Interviewer: The target is an LXG domain-containing protein from the Bacillus cereus group.

Target sequence: MAGINLNGFKKFLEPYDKIQKEHKQFINKLYLSDYTFKGDCGEMDRSDLWEGMERANDLYNQINALIPLIEGGFTIVETKNQEDYENKLRNLKEFKEDVVEGYEKCKRLFDPTDLERKTMSSFNVD

Starting minibinder: SMTLRELVFEVYKQFGEEAVEEILREAGPSEENVEKIIRVLRRLAANEEEGDEEEKERLFEELKEAIKESFDNLDNAFEFIRLLINVVEQ

A model of the two together, with the target as the first chain:
Amino acid sequence: MAGINLNGFKKFLEPYDKIQKEHKQFINKLYLSDYTFKGDCGEMDRSDLWEGMERANDLYNQINALIPLIEGGFTIVETKNQEDYENKLRNLKEFKEDVVEGYEKCKRLFDPTDLERKTMSSFNVD
Amino acid sequence: SMTLRELVFEVYKQFGEEAVEEILREAGPSEENVEKIIRVLRRLAANEEEGDEEEKERLFEELKEAIKESFDNLDNAFEFIRLLINVVEQ
């Protein structure tokens, strides 16, 4: 209890867990619909599309924060299956591409005004 | 920084064998793998009384391999680590 330093484990696990939980939700919603964020093929309003773009930006930032941790620090975990680590990394990079594609789809359907584009330029995913 | 085998042994020493067994069973290793890990932990605990550093190193390597055998994918290993953290932080 006292004297056990958990920081190395927590710094790695917290972002990993968040991304894994949100990955399935985002892909399911985006993949199941060409035109809707909700995945039931209903028409998404502009508020729903904006939320999709914000969520894509948040996921993009989280994935970018996690990739260097995976590349730099597996000795703590005591699993030295290099192939499994490389596959996890490849899957995250592929998920990042899916997030960018999802953002661009939402943006296209949102059809932003010049003023809205100015706001959107602050998104790292844009 | 602390490795997983070191964390497991610290939890064993501070919280007891039953706590580690419960965590392992919840995390999904087979009963065979649980028993193997516990046998190594018992030997590590006994060896602390003897003070044999060469045997300690050998047993820690055996513990590392037993843990790796029990968790052949990252998701299961991460769940095990989370359960260990929960016990330490209660």

Designer: Every structure and binding outcome here is a computed prediction, not a measurement.

Interviewer: Suppose the binder gets lysine in place of Ile85, which rests against the target's Leu6 and Lys10. What happens to binding?

Designer: Predicted binding drops sharply, with no reliable bound arrangement. Lysine probably spoils a nonpolar contact while bringing like charge near Lys10. The starting design remains the current lead.

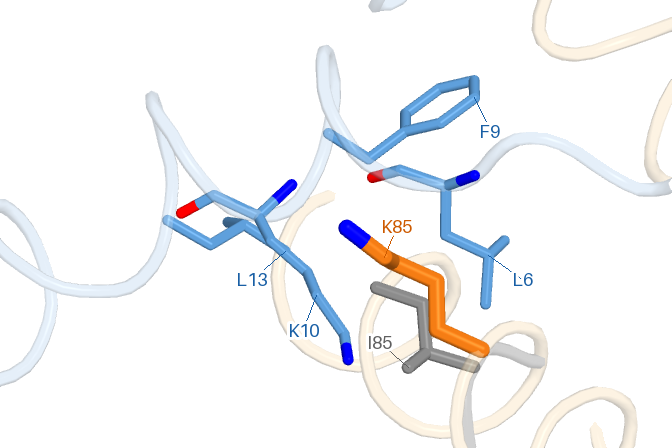
Lysine (orange) in place of binder Ile85 (gray), overlaid on the earlier pose, with target Leu6, Phe9, Lys10 and Leu13 (blue). In every panel, a dashed line is a polar contact in that particular model; the text follows the consensus of the predictions, so the two can differ.

Interviewer: Binder Asp75 hydrogen-bonds to target Tyr16 and forms a salt bridge with Lys88. True or false: tryptophan in its place weakens binding.

Designer: True, predicted binding is much weaker, and the binder's placement becomes uncertain. Losing the charge pair is a likely cause.

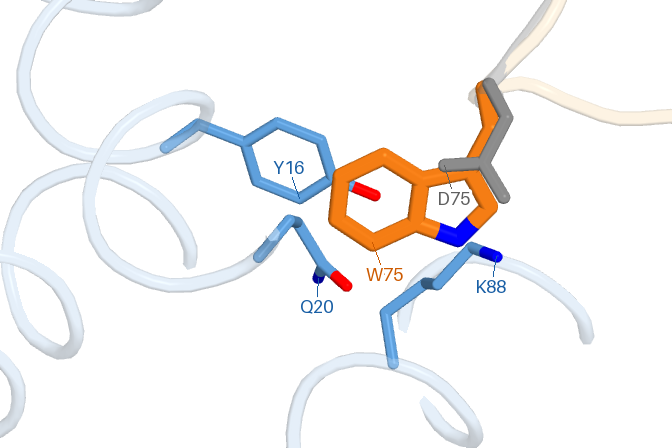
Tryptophan in place of Asp75, overlaid on the earlier pose beside target Tyr16, Gln20 and Lys88.

Interviewer: Binder Leu4 touches target Val77 and Glu78, with backbone hydrogen bonds to Ile76 and Glu78. Binder Ile81 meets target Phe9 and Leu13. Methionine in place of Leu4, plus tryptophan in place of Ile81: good idea or bad?

Designer: Bad; modelled binding falls steeply, and no convincing complex emerges. Tryptophan may crowd a snug site, but this round cannot separate the swaps.

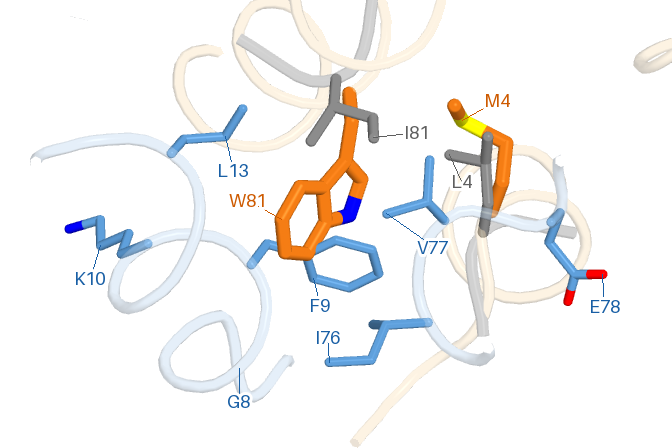
Methionine and tryptophan in place of Leu4 and Ile81, overlaid on the earlier pose near target Phe9, Leu13, Ile76 and Val77.

Interviewer: Binder Arg5 forms a salt bridge with target Glu78, while binder Gln14 hydrogen-bonds to the target's Met1 backbone and touches Ile4. Is leucine in place of Arg5, with valine in place of Gln14, bad news?

Designer: Yes, predicted binding declines, and the docking is uncertain. Neither new side chain can make those polar interactions, so either could be responsible.

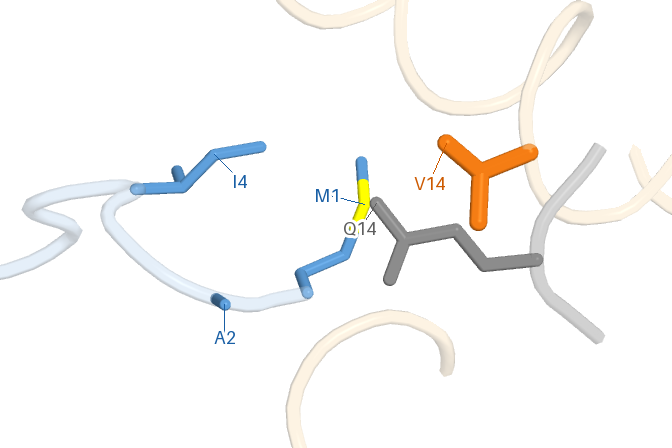
Valine in place of Gln14, with target Met1, Ala2 and Ile4.

Interviewer: Binder Leu74 lies against target Thr79, Asp84, Tyr85 and Lys88; binder Ala77 has no consistent contact. How does affinity change with isoleucine in place of Leu74 and leucine in place of Ala77?

Designer: Predicted affinity rises, making this the current lead. Ile74 keeps those neighbours and a backbone hydrogen bond to Asp84, while Leu77 reaches target Val77 and Thr79. Leucine may fill a gap, though contacts also shift elsewhere and neither swap is tested alone.

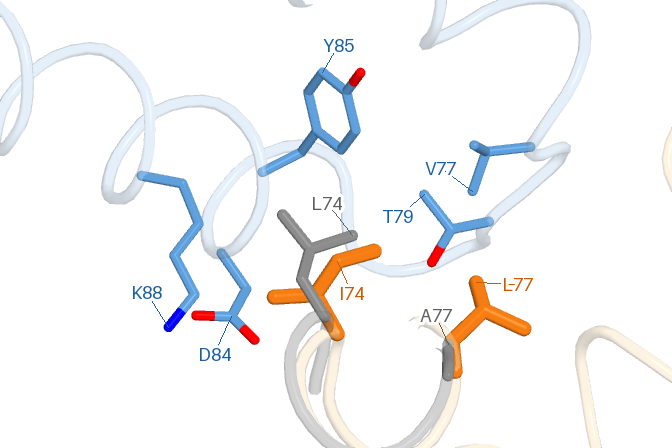
Isoleucine and leucine in place of Leu74 and Ala77, with target Val77, Thr79, Asp84, Tyr85 and Lys88.

Interviewer: Would tyrosine in place of Ile81, which sits against target Phe9 and Leu13, disrupt binding?

Designer: Yes, severely in the prediction, leaving no dependable pose. Together with the tryptophan round, this suggests the site has little room for large rings.

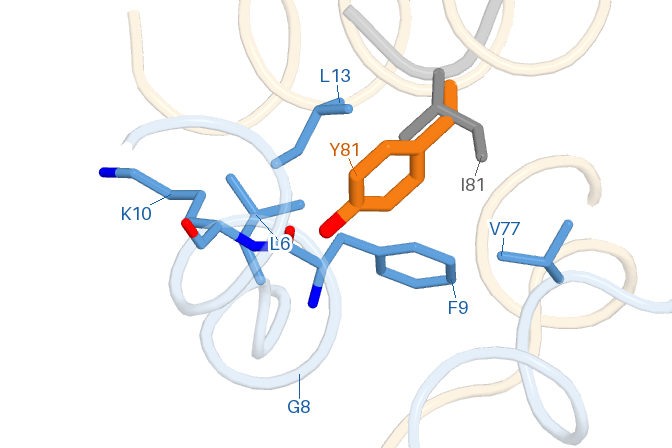
Tyrosine in place of Ile81, overlaid on the earlier pose near target Phe9, Leu13 and Val77.

Interviewer: Binder Glu10 touches target Ile4. Binder Asp72 pairs with target Lys80 and makes a backbone hydrogen bond to Asn81. What happens with methionine in place of Glu10 and glutamine in place of Asp72?

Designer: Computed binding decreases greatly, and the complex is poorly defined. Losing the attraction to Lys80 might matter, but so might the methionine.

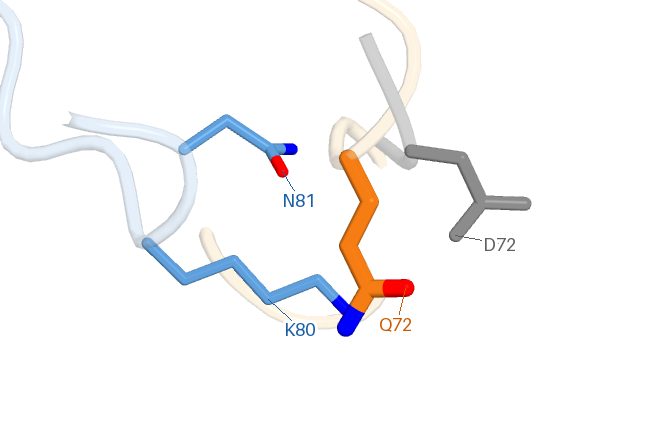
Glutamine in place of Asp72, overlaid on the earlier pose beside target Lys80 and Asn81.

Interviewer: Binder Phe60 makes no lasting contact with the target. True or false: methionine in its place weakens binding.

Designer: False, predicted binding strengthens, and this becomes the current lead. Met60 also stays off the target, although binder Arg5 regains packing against target Glu78. The contacts don't clearly explain the gain.

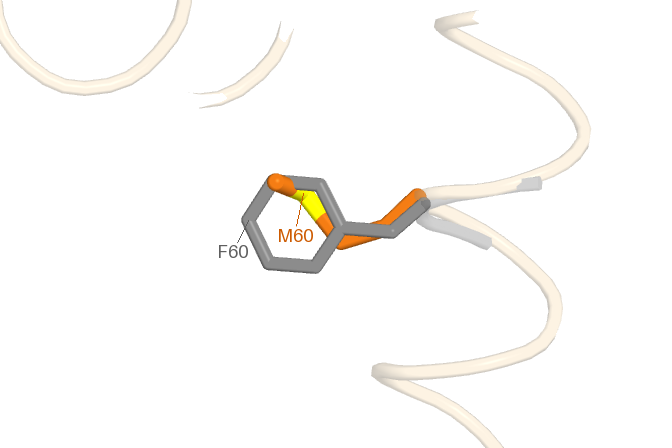
Methionine in place of Phe60, with no target residue close enough to draw.

Interviewer: Leucine in place of Phe78, which nestles among target Phe12, Leu13, Tyr16 and Tyr85: good idea or bad?

Designer: Bad; expected binding drops. Leucine keeps Phe12 and Leu13 but loses both tyrosines, probably because it is too small to span this aromatic pocket.

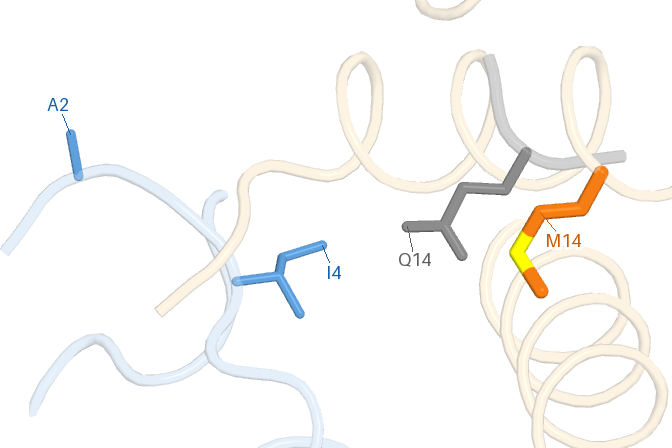
Methionine in place of Gln14, with target Ala2 and Ile4.

Interviewer: That leucine round actually follows another on the same lead: methionine in place of Gln14, which hydrogen-bonds to the target's Ala2 backbone and touches Ile4. Is that bad news?

Designer: Yes, predicted binding falls a long way, with no trustworthy placement. Methionine has similar length but lacks glutamine's amide, so the hydrogen bond probably matters, as the valine round also allows. The loss is larger than with leucine in place of Phe78, and neither swap is kept.

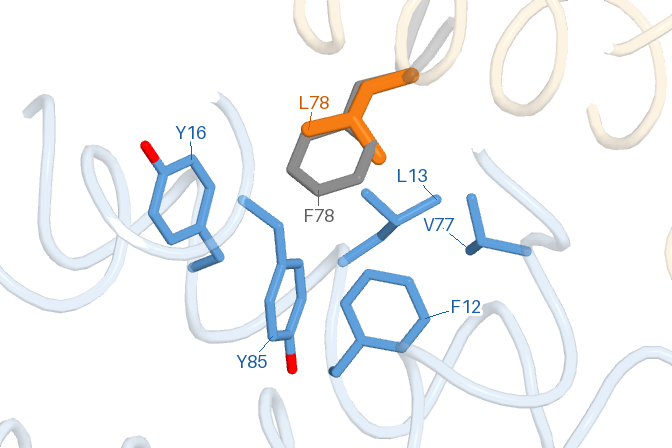
Leucine in place of Phe78, with target Phe12, Leu13, Tyr16, Val77 and Tyr85.

Interviewer: Binder Lys68 lies along target Glu78, Thr79 and Lys80. Describe the change in affinity with glutamine in its place.

Designer: Predicted affinity rises, and the swap joins the current lead. Gln68 keeps those contacts and adds a hydrogen bond to Glu78's backbone. That bond may explain the gain, perhaps helped by removing a positive charge near Lys80.

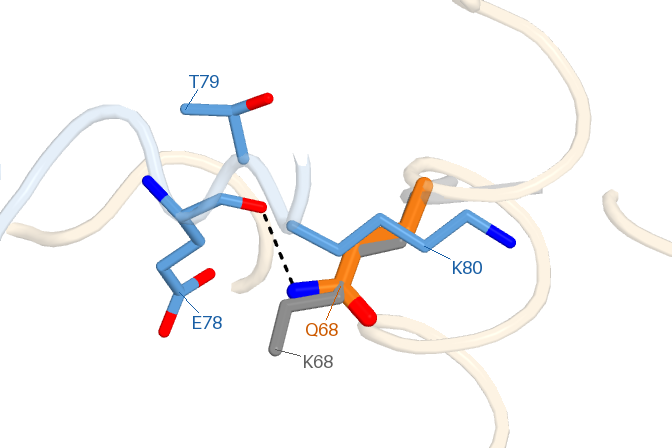
Glutamine in place of Lys68, with target Glu78, Thr79 and Lys80.

Interviewer: Would tyrosine in place of Asp75, the salt-bridge partner of target Lys88, disrupt binding?

Designer: Yes, modelled binding suffers heavily. Tyrosine touches target Tyr16 and Lys88, but the salt bridge goes, and binder Ile74 loses its contact with target Thr79 and its hydrogen bond to Asp84. As with tryptophan, a ring seems a poor substitute for the charge.

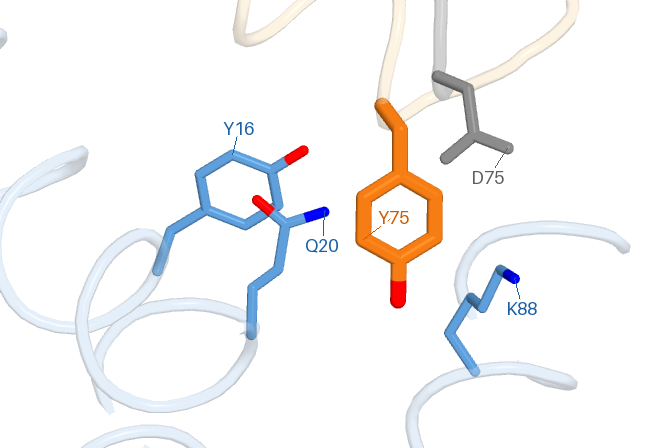
Tyrosine in place of Asp75, with target Tyr16, Gln20 and Lys88.

Interviewer: Take isoleucine in place of Leu7, which contacts target Leu6 and Phe9. What happens to binding?

Designer: Predicted binding stays about level, and the current lead keeps leucine. Isoleucine meets the same residues, suggesting that this nonpolar patch accepts either shape.

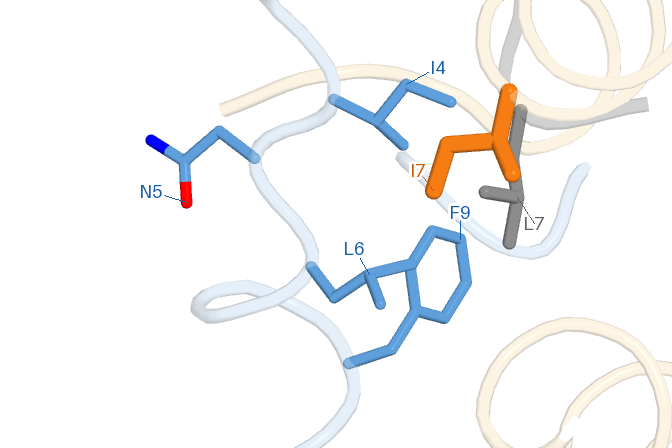
Isoleucine in place of Leu7, with target Ile4, Asn5, Leu6 and Phe9.

Interviewer: Binder Arg5 holds target Glu78 through packing, a backbone hydrogen bond and a salt bridge. True or false: glutamate in its place weakens binding.

Designer: True, it is predicted to be far weaker, with no credible docking. The reversed charge probably turns attraction into repulsion.

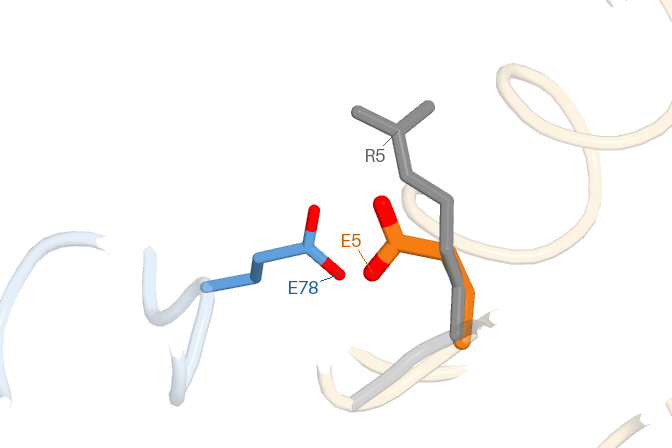
Glutamate in place of Arg5, overlaid on the earlier pose beside target Glu78.

Interviewer: Phenylalanine in place of Gln68, which hydrogen-bonds to the target's Glu78 backbone and touches Thr79 and Lys80: good idea or bad?

Designer: Bad; computed binding drops. The ring touches the same loop residues but, like the original lysine, makes no hydrogen bond there, which likely explains glutamine's advantage.

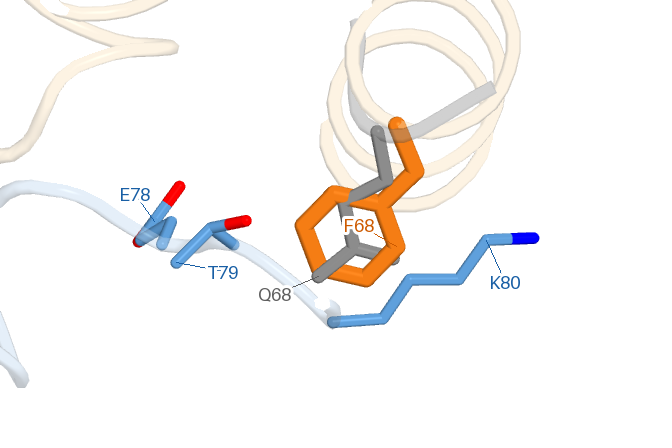
Phenylalanine in place of Gln68, with target Glu78, Thr79 and Lys80.

Interviewer: Binder Glu89 leans on target Leu6 and Lys10, forming a salt bridge with the latter. Is phenylalanine in its place bad news?

Designer: Yes, predicted binding is much poorer. Phenylalanine still touches both residues, pointing to the missing charge pair as the probable cause.

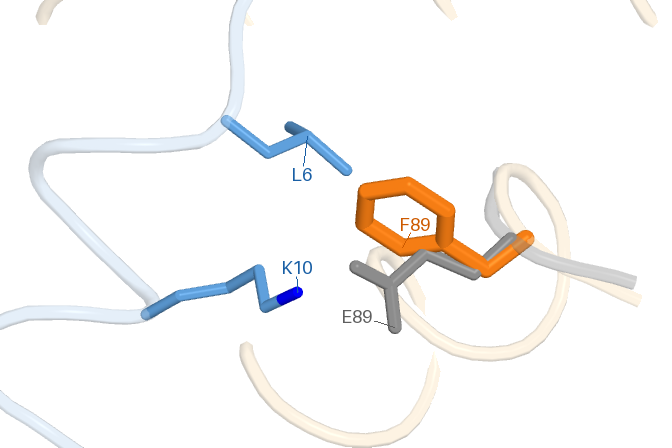
Phenylalanine in place of Glu89, with target Leu6 and Lys10.

Interviewer: Which design comes out best overall?

Designer: The one carrying Met60, Gln68, Ile74 and Leu77. It is predicted to bind far better than the start, with a confidently modelled interface.

Its sequence: SMTLRELVFEVYKQFGEEAVEEILREAGPSEENVEKIIRVLRRLAANEEEGDEEEKERLMEELKEAIQESFDNIDNLFEFIRLLINVVEQ

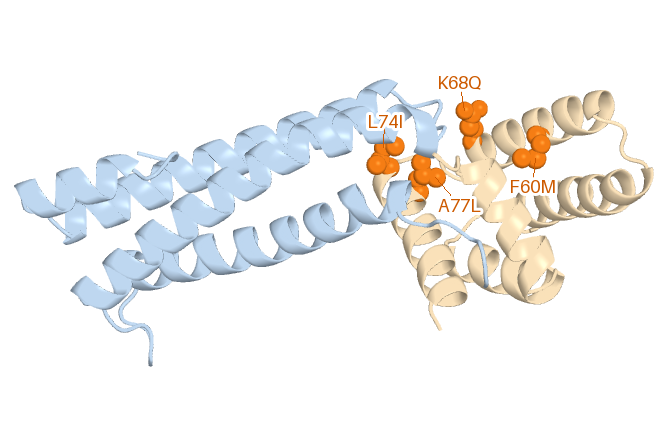
The final complex, with the target pale blue, the binder pale orange and the changed side chains as orange spheres.

Interviewer: What does this target want from a binder?

Designer: The predictions favor a closely fitted nonpolar centre: binder Phe78 in the aromatic pocket, Ile81 and Ile85 along the target's Leu6, Phe9 and Leu13, and leucine or isoleucine at binder position 7. The binder's Ile74 and Leu77 are favored as a pair, and its Met60 seems to help indirectly.

Around that centre, they favor complementary charges: binder Arg5 for target Glu78, binder Asp75 for target Lys88, and binder Glu89 for target Lys10. Glutamines at binder positions 14 and 68 supply hydrogen bonds to the target's backbone.

On the binder, the predictions argue against large rings at 81, lysine at 85, shrinking Phe78, replacing Glu10 and Asp72 together, reversing Arg5's charge, or trading those salt bridges and hydrogen bonds for nonpolar bulk.